The target is a PIN domain-containing protein from Halobacteria. Its site is a patch of helices and neighbouring loops that offers hydrophobic side chains, exposed backbone and several acidic groups.

Target sequence: MSRYTADGVAMARYLIDRLPPAVDELFERAEQGIDVIEAPTVTVSEAIWTTVNKKEIAGVTVDTTPNAVLRGLVNDGPVQIAPADEQDLAVAGSLIDHYTLHDALLIANHRVRGTEAVITKDEAFASEATVWR

Starting antibody Fv: VH: EVQLQESGPSLVKPSQTLSLTCSVTGDSKRKKQPSWIRKFPGNKLEYMGYINNKVGKGYHPSLKSRISITRDTSKNQHYLQLSSVTTEDTATYYCANDHMEYWGEGTLVTVSA VL: DIVLTQSPATLSVTPGDSVSLSCRASQSVDDDLHWYQQKSHESPRLLIKYADQSVSGIPSRFSGSGSGTDFTLSINSVETEDFGMYFCQQDRVYPFTFGGGTKLEIK

Predicted starting complex, target first:
Amino acid sequence: MSRYTADGVAMARYLIDRLPPAVDELFERAEQGIDVIEAPTVTVSEAIWTTVNKKEIAGVTVDTTPNAVLRGLVNDGPVQIAPADEQDLAVAGSLIDHYTLHDALLIANHRVRGTEAVITKDEAFASEATVWR
Amino acid sequence: EVQLQESGPSLVKPSQTLSLTCSVTGDSKRKKQPSWIRKFPGNKLEYMGYINNKVGKGYHPSLKSRISITRDTSKNQHYLQLSSVTTEDTATYYCANDHMEYWGEGTLVTVSA
Amino acid sequence: DIVLTQSPATLSVTPGDSVSLSCRASQSVDDDLHWYQQKSHESPRLLIKYADQSVSGIPSRFSGSGSGTDFTLSINSVETEDFGMYFCQQDRVYPFTFGGGTKLEIK
């Protein structure tokens, strides 16, 4: 059983079926309970905000509500929320010279939770194990 | 094995709305990406669009102003509505599921005065 | 939109011949290229997915190769039931598109 940390872009892409094949397989495995996809509150909030406020993502129309997004990701979907705690904040603090606050919190959650990789399109995470393909 | 069947009128007048129903049966536990494709005279295939079970709908850009794809999961059906049809919309219409792995038998729709 | 150009438009062969059908994309679709067969009065049938992956229930004489922009469907020892239309289809970039088709007919 492998565990992964998802960023907001990955979760938005999941909701509209526009994930790369390898990432799509990870989400499908998580739907089946074979693997685990976690996300910190900050990236879940970002996914909600993005999908509600954009009318189109990657060529696909999105007209939805915050509750529908949360249900699709968490309640009826494969994402488990991994809330940040004091340890997360301490690790994020050590990263603020190299990353934005949002990215530092994401990386911190990944490290504190001990997940195998961050599911992200962003190549700026060169020091972390990442999955996007 | 999943089976799909299109139903609806075979003749539609110009300026009317074409409405088709796709009924899905079989033991697929996931009916991913309900979609519609059409085949014009001359063997040209066009992917018309999809609706997913989350929040996404994707429509062919040339049809975006005239197309609506919807579904009723309790009936295992999905629907196509194409408004303001012209003779250029004459085609065989197919429904599909599971990323076009499963196709219906197709239904010829003729748009004629 | 990604244009898929299939060649030849028509391929006339004798049963038992081995043939190759070409599909070229106007830009890279990586491996997101699929092949369909459509015989007269039938619905399209998926033959090959993701450029080269087999599909359950499809005879092993059908195989695919290629990536990026150039793809090939190969039929080893064509049988009489193989005559019909063959289409490639990409789902890498929206909108998804089909090629114009290759007609495989008896010589």
């Amino acid at each position: 059983m492998s565990r992964y940390t998802a960023d907001g872009v990955a979760m938005a892409r999941y909701l509209i079926d526009r994930l790369p094949p390898a990432v799509d397989e990870l989400f499908e495995r998580a739907e089946q309970g074979i693997d685990v996809i976690e996300a910190p509150t900050v990236t879940v909030s970002e996914a909600i905000w993005t999908t509600v406020n954009k009318k189109e993502i990657a060529g696909v129309t999105v007209d939805t509500t915050p509750n529908a997004v949360l249900r699709g990701l968490v309640n009826d979907g494969p994402v488990q929320i991994a809330p940040a705690d004091e340890q997360d904040l301490a690790v994020a603090g050590s990263l603020i010279d190299h990353y934005t606050l949002h990215d530092a919190l994401l990386i911190a959650n990944h490290r504190v939770r001990g997940t195998e990789a961050v599911i992200t399109k962003d190549e700026a995470f060169a020091s972390e194990a990442t999955v996007w393909r | 094995e999943v089976q799909l069947q299109e139903s609806g009128p075979s003749l539609v007048k110009p300026s009317q709305t074409l409405s088709l129903t796709c009924s899905v049966t079989g033991d697929s536990k996931r009916k991913k990406q309900p979609s519609w494709i059409r085949k014009f005279p001359g063997n040209k295939l066009e992917y018309m669009g999809y609706i997913n079970n989350k929040v996404g709908k994707g429509y062919h850009p040339s049809l975006k102003s005239r197309i609506s794809i919807t579904r009723d999961t309790s009936k295992n059906q999905h629907y196509l509505q194409l408004s303001s049809v012209t003779t250029e919309d004459t085609a065989t219409y197919y429904c599909a599921n599971d990323h076009m792995e499963y196709w219906g038998e197709g239904t010829l729709v003729t748009v004629s005065a | 939109d990604i244009v898929l150009t299939q060649s030849p438009a028509t391929l006339s062969v004798t049963p038992g011949d081995s043939v190759s059908l070409s599909c070229r994309a106007s830009q890279s679709v990586d491996d997101d290229l699929h092949w369909y067969q459509q015989k007269s009065h039938e619905s399209p049938r998926l033959l090959i997915k993701y450029a080269d992956q087999s599909v359950s229930g499809i005879p092993s004489r059908f195989s695919g190769s290629g990536s990026g922009t150039d793809f090939t469907l190969s039929i080893n020892s064509v049988e009489t039931e193989d005559f019909g239309m063959y289409f490639c289809q990409q789902d890498r970039v929206y909108p998804f598109t089909f090629g114009g088709g290759t007609k495989l007919e008896i010589k």

Every structure and binding effect described here comes from prediction, not measurement. Numbering is sequential along each chain; binder residues carry VH or VL, and unprefixed residues are the target's.

At the start, CDR-H2 supplies most contacts. VH V55 and VH K57 form backbone-to-backbone hydrogen bonds with L15 and T61, while VH Y50 bonds to the backbone of I16. Each round alters the working design, the best so far.

Is binding preserved, improved, or reduced following VH K54S with VL F96Y?

Prediction: Greatly reduced. VH K54 lies against Y14 and L15 and forms a salt bridge with D17, whereas VL F96 only grazes R18. The variant cannot be placed reliably. Serine's lack of reach and charge is a plausible cause, but neither substitution is tested alone.

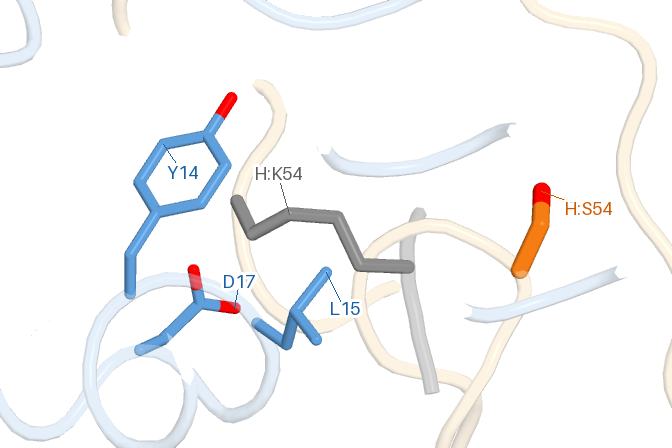
VH K54S beside Y14, L15 and D17, with the old side chain gray, the new one orange and target residues blue. In every panel, a dashed line is a polar contact in that particular model; a bond that most other predictions lack is treated as absent in the text.

Would swapping the working design for the VH K57I, VL F96L variant improve our hit?

Prediction: No, a setback. VH K57 holds T61 through its backbone, which isoleucine could also do, and leucine removes an aromatic ring near R18. With no dependable model of this complex, the contacts leave the loss unexplained.

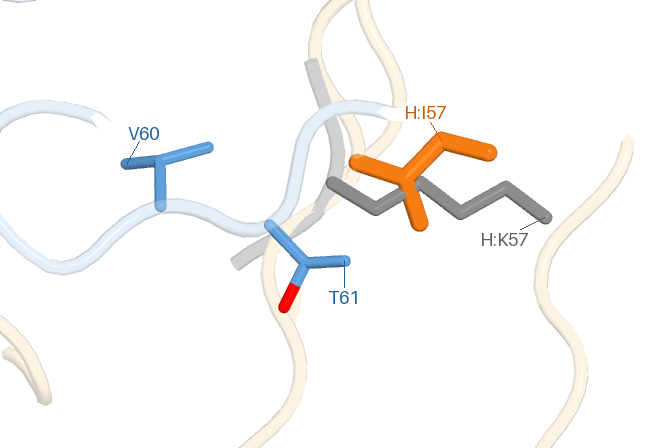
VH K57I beside target V60 and T61.

In the computational model, does VH G56D tighten or loosen the complex?

Prediction: It loosens it sharply. The glycine brushes L15, I16, V60 and T61, and the aspartate variant finds no convincing fit. Probably there is little room for a side chain, or the loop needs glycine's backbone freedom.

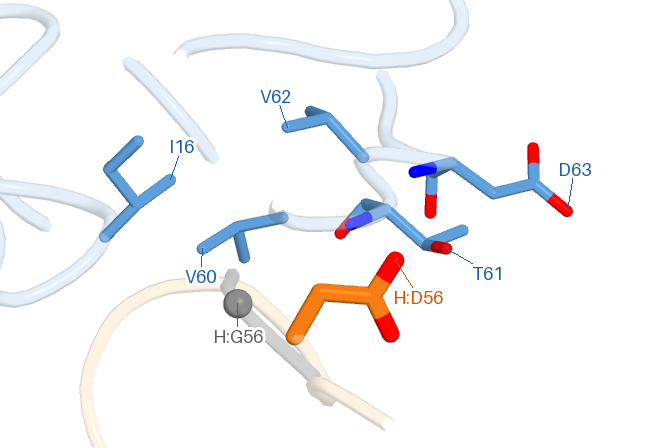
VH G56D laid onto the earlier pose, near target I16 and V60 to D63.

How does VH H99R with VL D32Y alter the way the binder recognises the target?

Prediction: Recognition improves. VH H99 has no lasting partner, but the longer, positive arginine forms a salt bridge with D24. VL D32 hardly reaches P21, while tyrosine rests on P20 and P21, whose nonpolar rings suit an aromatic face. A like-charge encounter between VL R92 and R133 also disappears. Either substitution may be responsible, and both enter the working design.

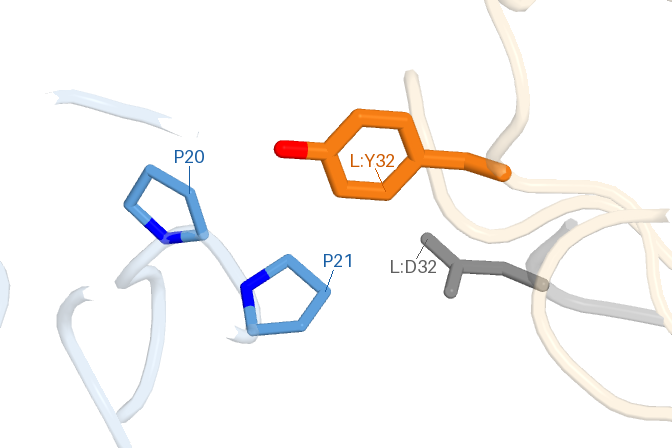
VL D32Y beside target P20 and P21.

Is the VH G58A, VL Y32I variant expected to keep, gain or lose binding?

Prediction: Likely to gain binding. Alanine's methyl turns a glancing contact with V60 into hydrophobic packing, and isoleucine keeps P21 but gives up P20. VH Y50 leaves V60, and VL Y94 leaves G59. The methyl may outweigh these losses, though this round cannot separate the substitutions. Both are carried forward.

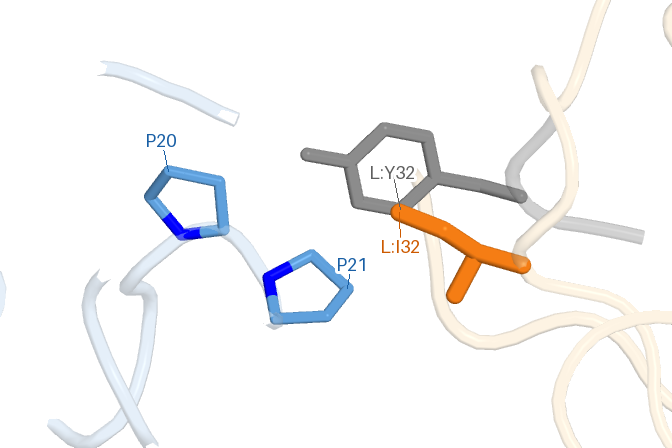
VL Y32I beside target P20 and P21.

Is binding preserved, improved, or reduced following VH K54Y?

Prediction: Greatly reduced. Tyrosine trades lysine's contacts with Y14, L15 and D17 for packing against R71, G72 and D76 and hydrogen bonds to T64 and D76. The binder shifts and picks up other contacts, but the bonds from VH Y50 to I16 and VH V55 to L15 break. The new arrangement apparently cannot repay those losses, so lysine stays.

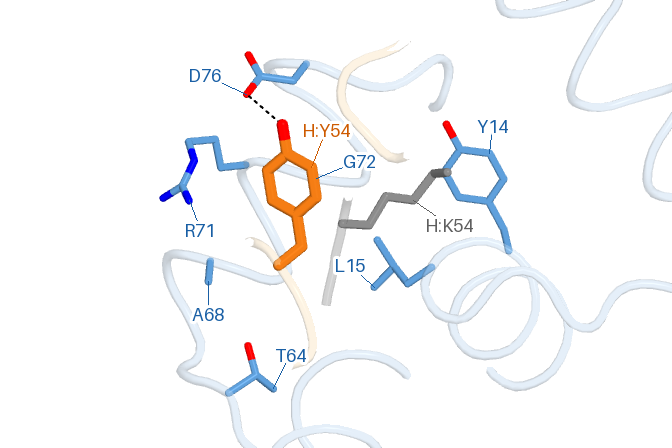
VH K54Y among target Y14, L15, T64, R71, G72 and D76.

Would adopting VH N52A give us a better hit?

Prediction: Yes, an improvement. Asparagine bonds to the L15 backbone and leans on D17; alanine instead sits against hydrophobic I16. The backbone of VH N53 now bonds to D17, and VH K54 to the backbone of D76. A smaller residue seems to let its neighbours settle, so giving up a hydrogen bond can pay. The working design takes the alanine.

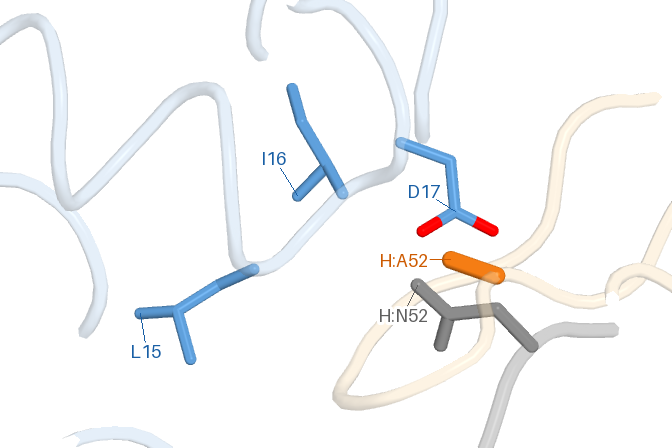
VH N52A beside target L15, I16 and D17.

Does VH A58Y with VL D91T tighten or loosen the modelled complex?

Prediction: Neither; it is about as tight as before. Tyrosine gives up alanine's hold on V60 and merely skims G59. Threonine loses the backbone bond from VL D91 to R18, which also parts from VL R92 and VL F96. In return, VH K32 contacts D17 and pairs with D24, and VH Y50 regains V60. These changes appear to cancel, and neither substitution is kept.

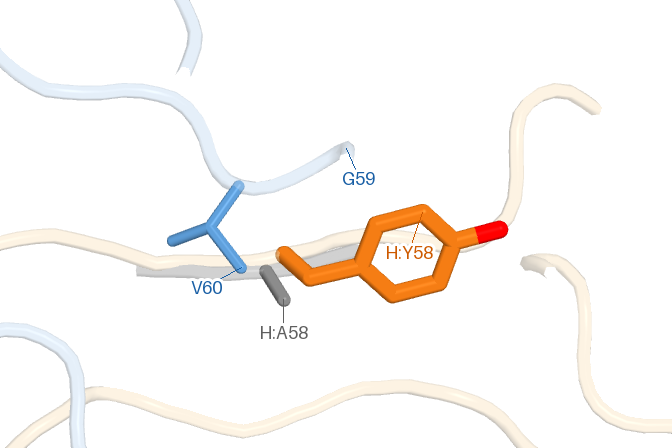
VH A58Y beside target G59 and V60.

How does VH G56L alter recognition of the target?

Prediction: Recognition worsens severely. Glycine lightly touches V60 and T61, and with leucine no trustworthy arrangement emerges. Since a hydrophobic residue fails as aspartate does, size or backbone shape is a likelier problem than charge alone.

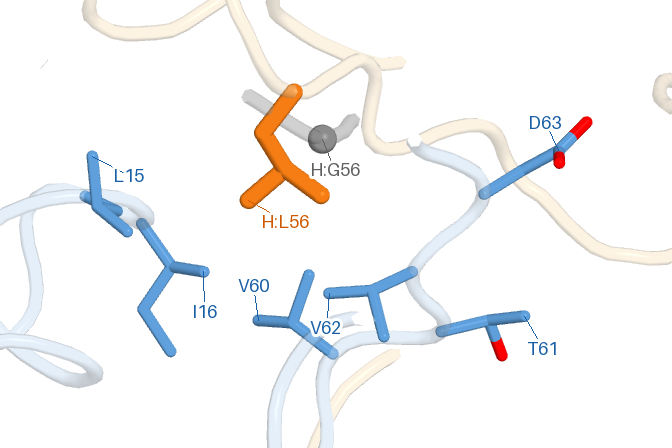
VH G56L near target L15, I16 and V60 to D63.

Should we expect VH N53A with VH G56E to keep, gain or lose binding?

Prediction: Likely to lose binding, and heavily. VH N53 lies against D17 and bonds to it through its backbone; the variant's contacts are too uncertain to read. Replacing the glycine beside V60 and T61 could explain the whole loss, so we learn little about the asparagine.

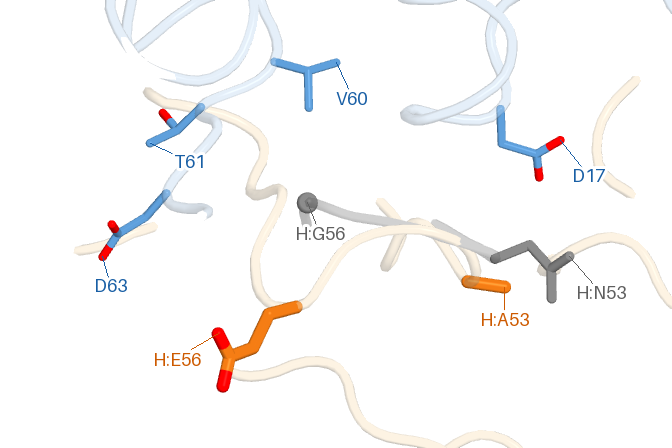
VH N53A and VH G56E with target D17, V60, T61 and D63.

Is binding preserved, improved, or reduced following VH Y50D with VH G56D?

Prediction: Greatly reduced. The model settles on no reliable complex. Aspartate is probably too short to reproduce the bond from VH Y50 to the I16 backbone, but VH G56D is already very damaging alone. The working design stands.

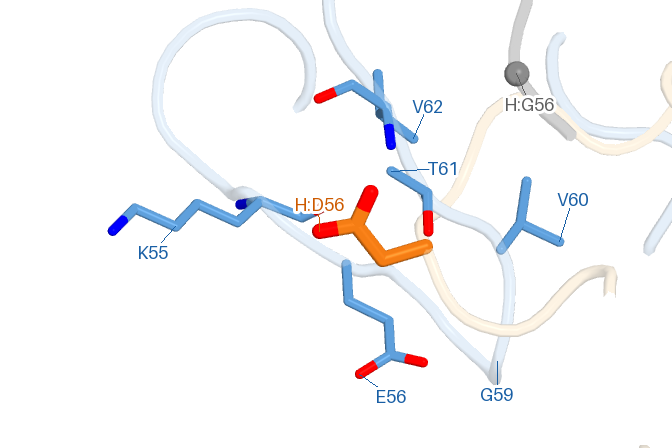
VH G56D laid onto the earlier pose, near target K55, E56 and G59 to V62.

Would swapping the working design for the VH K57I, VL I32Y variant improve our hit?

Prediction: Yes, an improvement. Isoleucine keeps the backbone bond with T61, tyrosine maintains the packing on P21, and VL D91 loses its bond to R18, so the contacts do not explain the gain. A branched side chain might favor the extended backbone that pairs with T61. Both substitutions are kept, and the earlier setback involving VH K57I may reflect VL F96L or the different background.

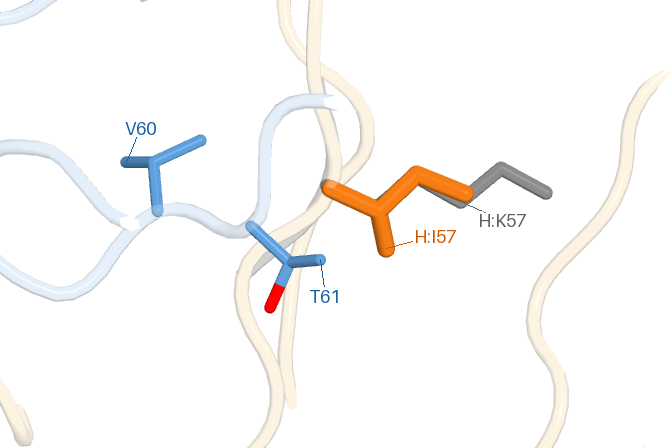
VH K57I with target V60 and T61.

In the model, does VH Y50I with VH A58V tighten or loosen the complex?

Prediction: It loosens it drastically. Isoleucine has no hydroxyl to offer the I16 backbone, and valine may crowd V60 where alanine fits. Either could matter, but the variant's position is too uncertain to tell.

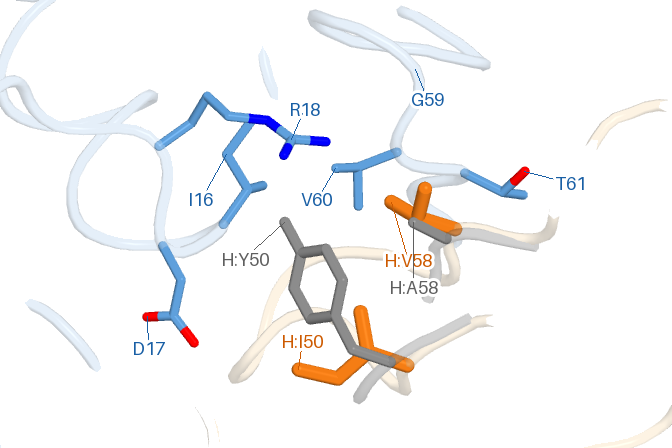
VH Y50I and VH A58V laid onto the earlier pose, near target I16 to R18 and G59 to T61.

How does VL Y32F with VL Y50R alter the way the binder recognises the target?

Prediction: Recognition worsens greatly. Both positions still meet P21, and VH K32 even gains a salt bridge with E31, so the contacts offer no clear cause. The missing hydroxyl, or a charge replacing a ring beside proline, may be costly. Both tyrosines stay.

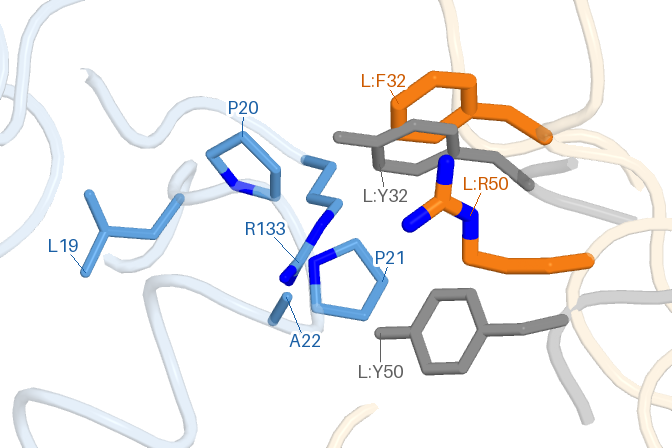
VL Y32F and VL Y50R near target L19 to A22 and R133.

Is the VL Y32R, VL F96Y variant expected to keep, gain or lose binding?

Prediction: Likely to lose binding. Arginine still lies against P21, and the new tyrosine hydrogen-bonds to R18 where phenylalanine packs against it. Both spots may prefer less polar partners, although the effects are not separated. Neither substitution is adopted.

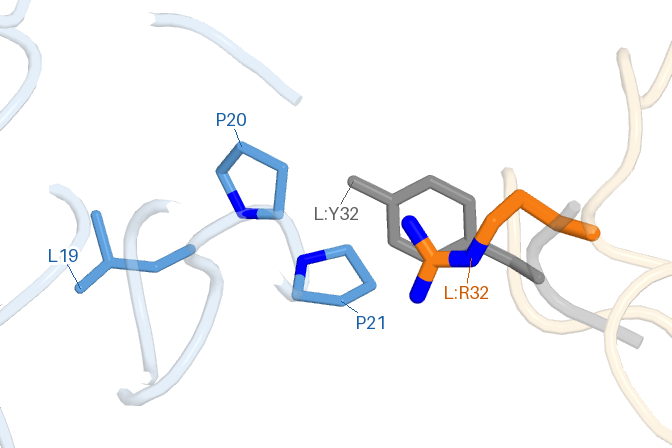
VL Y32R beside target L19, P20 and P21.

The best design overall carries VH N52A, VH K57I, VH G58A, VH H99R and VL D32Y. It is predicted to bind far better than the start, with a confidently modelled interface.

Final sequence: VH: EVQLQESGPSLVKPSQTLSLTCSVTGDSKRKKQPSWIRKFPGNKLEYMGYIANKVGIAYHPSLKSRISITRDTSKNQHYLQLSSVTTEDTATYYCANDRMEYWGEGTLVTVSA VL: DIVLTQSPATLSVTPGDSVSLSCRASQSVDDYLHWYQQKSHESPRLLIKYADQSVSGIPSRFSGSGSGTDFTLSINSVETEDFGMYFCQQDRVYPFTFGGGTKLEIK

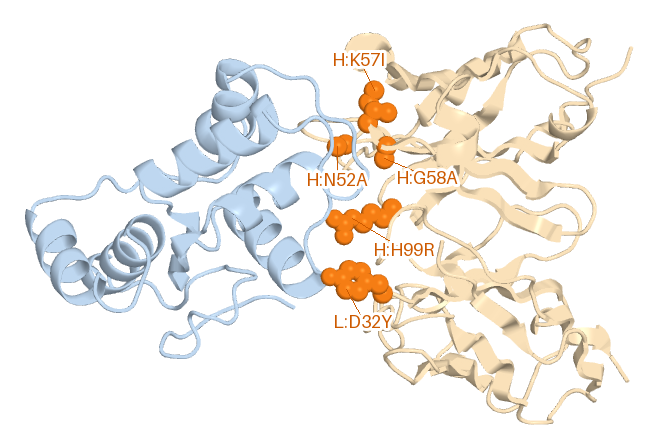
The final complex, with the target pale blue, the binder pale orange and side chains that differ from the start as orange spheres.

What, then, does this target want? The predictions favor a close-fitting CDR-H2 that pairs backbone with L15 and T61 through VH V55 and VH I57. Around those bonds they favor glycine at VH 56, small alanines at VH 52 and VH 58 against I16 and V60, tyrosine at VH 50 to reach the I16 backbone, and a long, flexible lysine at VH 54. Beyond that loop, the preferred design offers positive VH R99 to D24, the rings of VL Y32 and VL Y50 to P21, and VL F96 to R18, although that evidence comes from paired substitutions.

The clearest things to avoid are a side chain at VH 56 and a bulky ring at VH 54. With less certainty, the predictions also disfavor shortening VH K54, replacing VH Y50 or VL F96, and placing arginine against P21.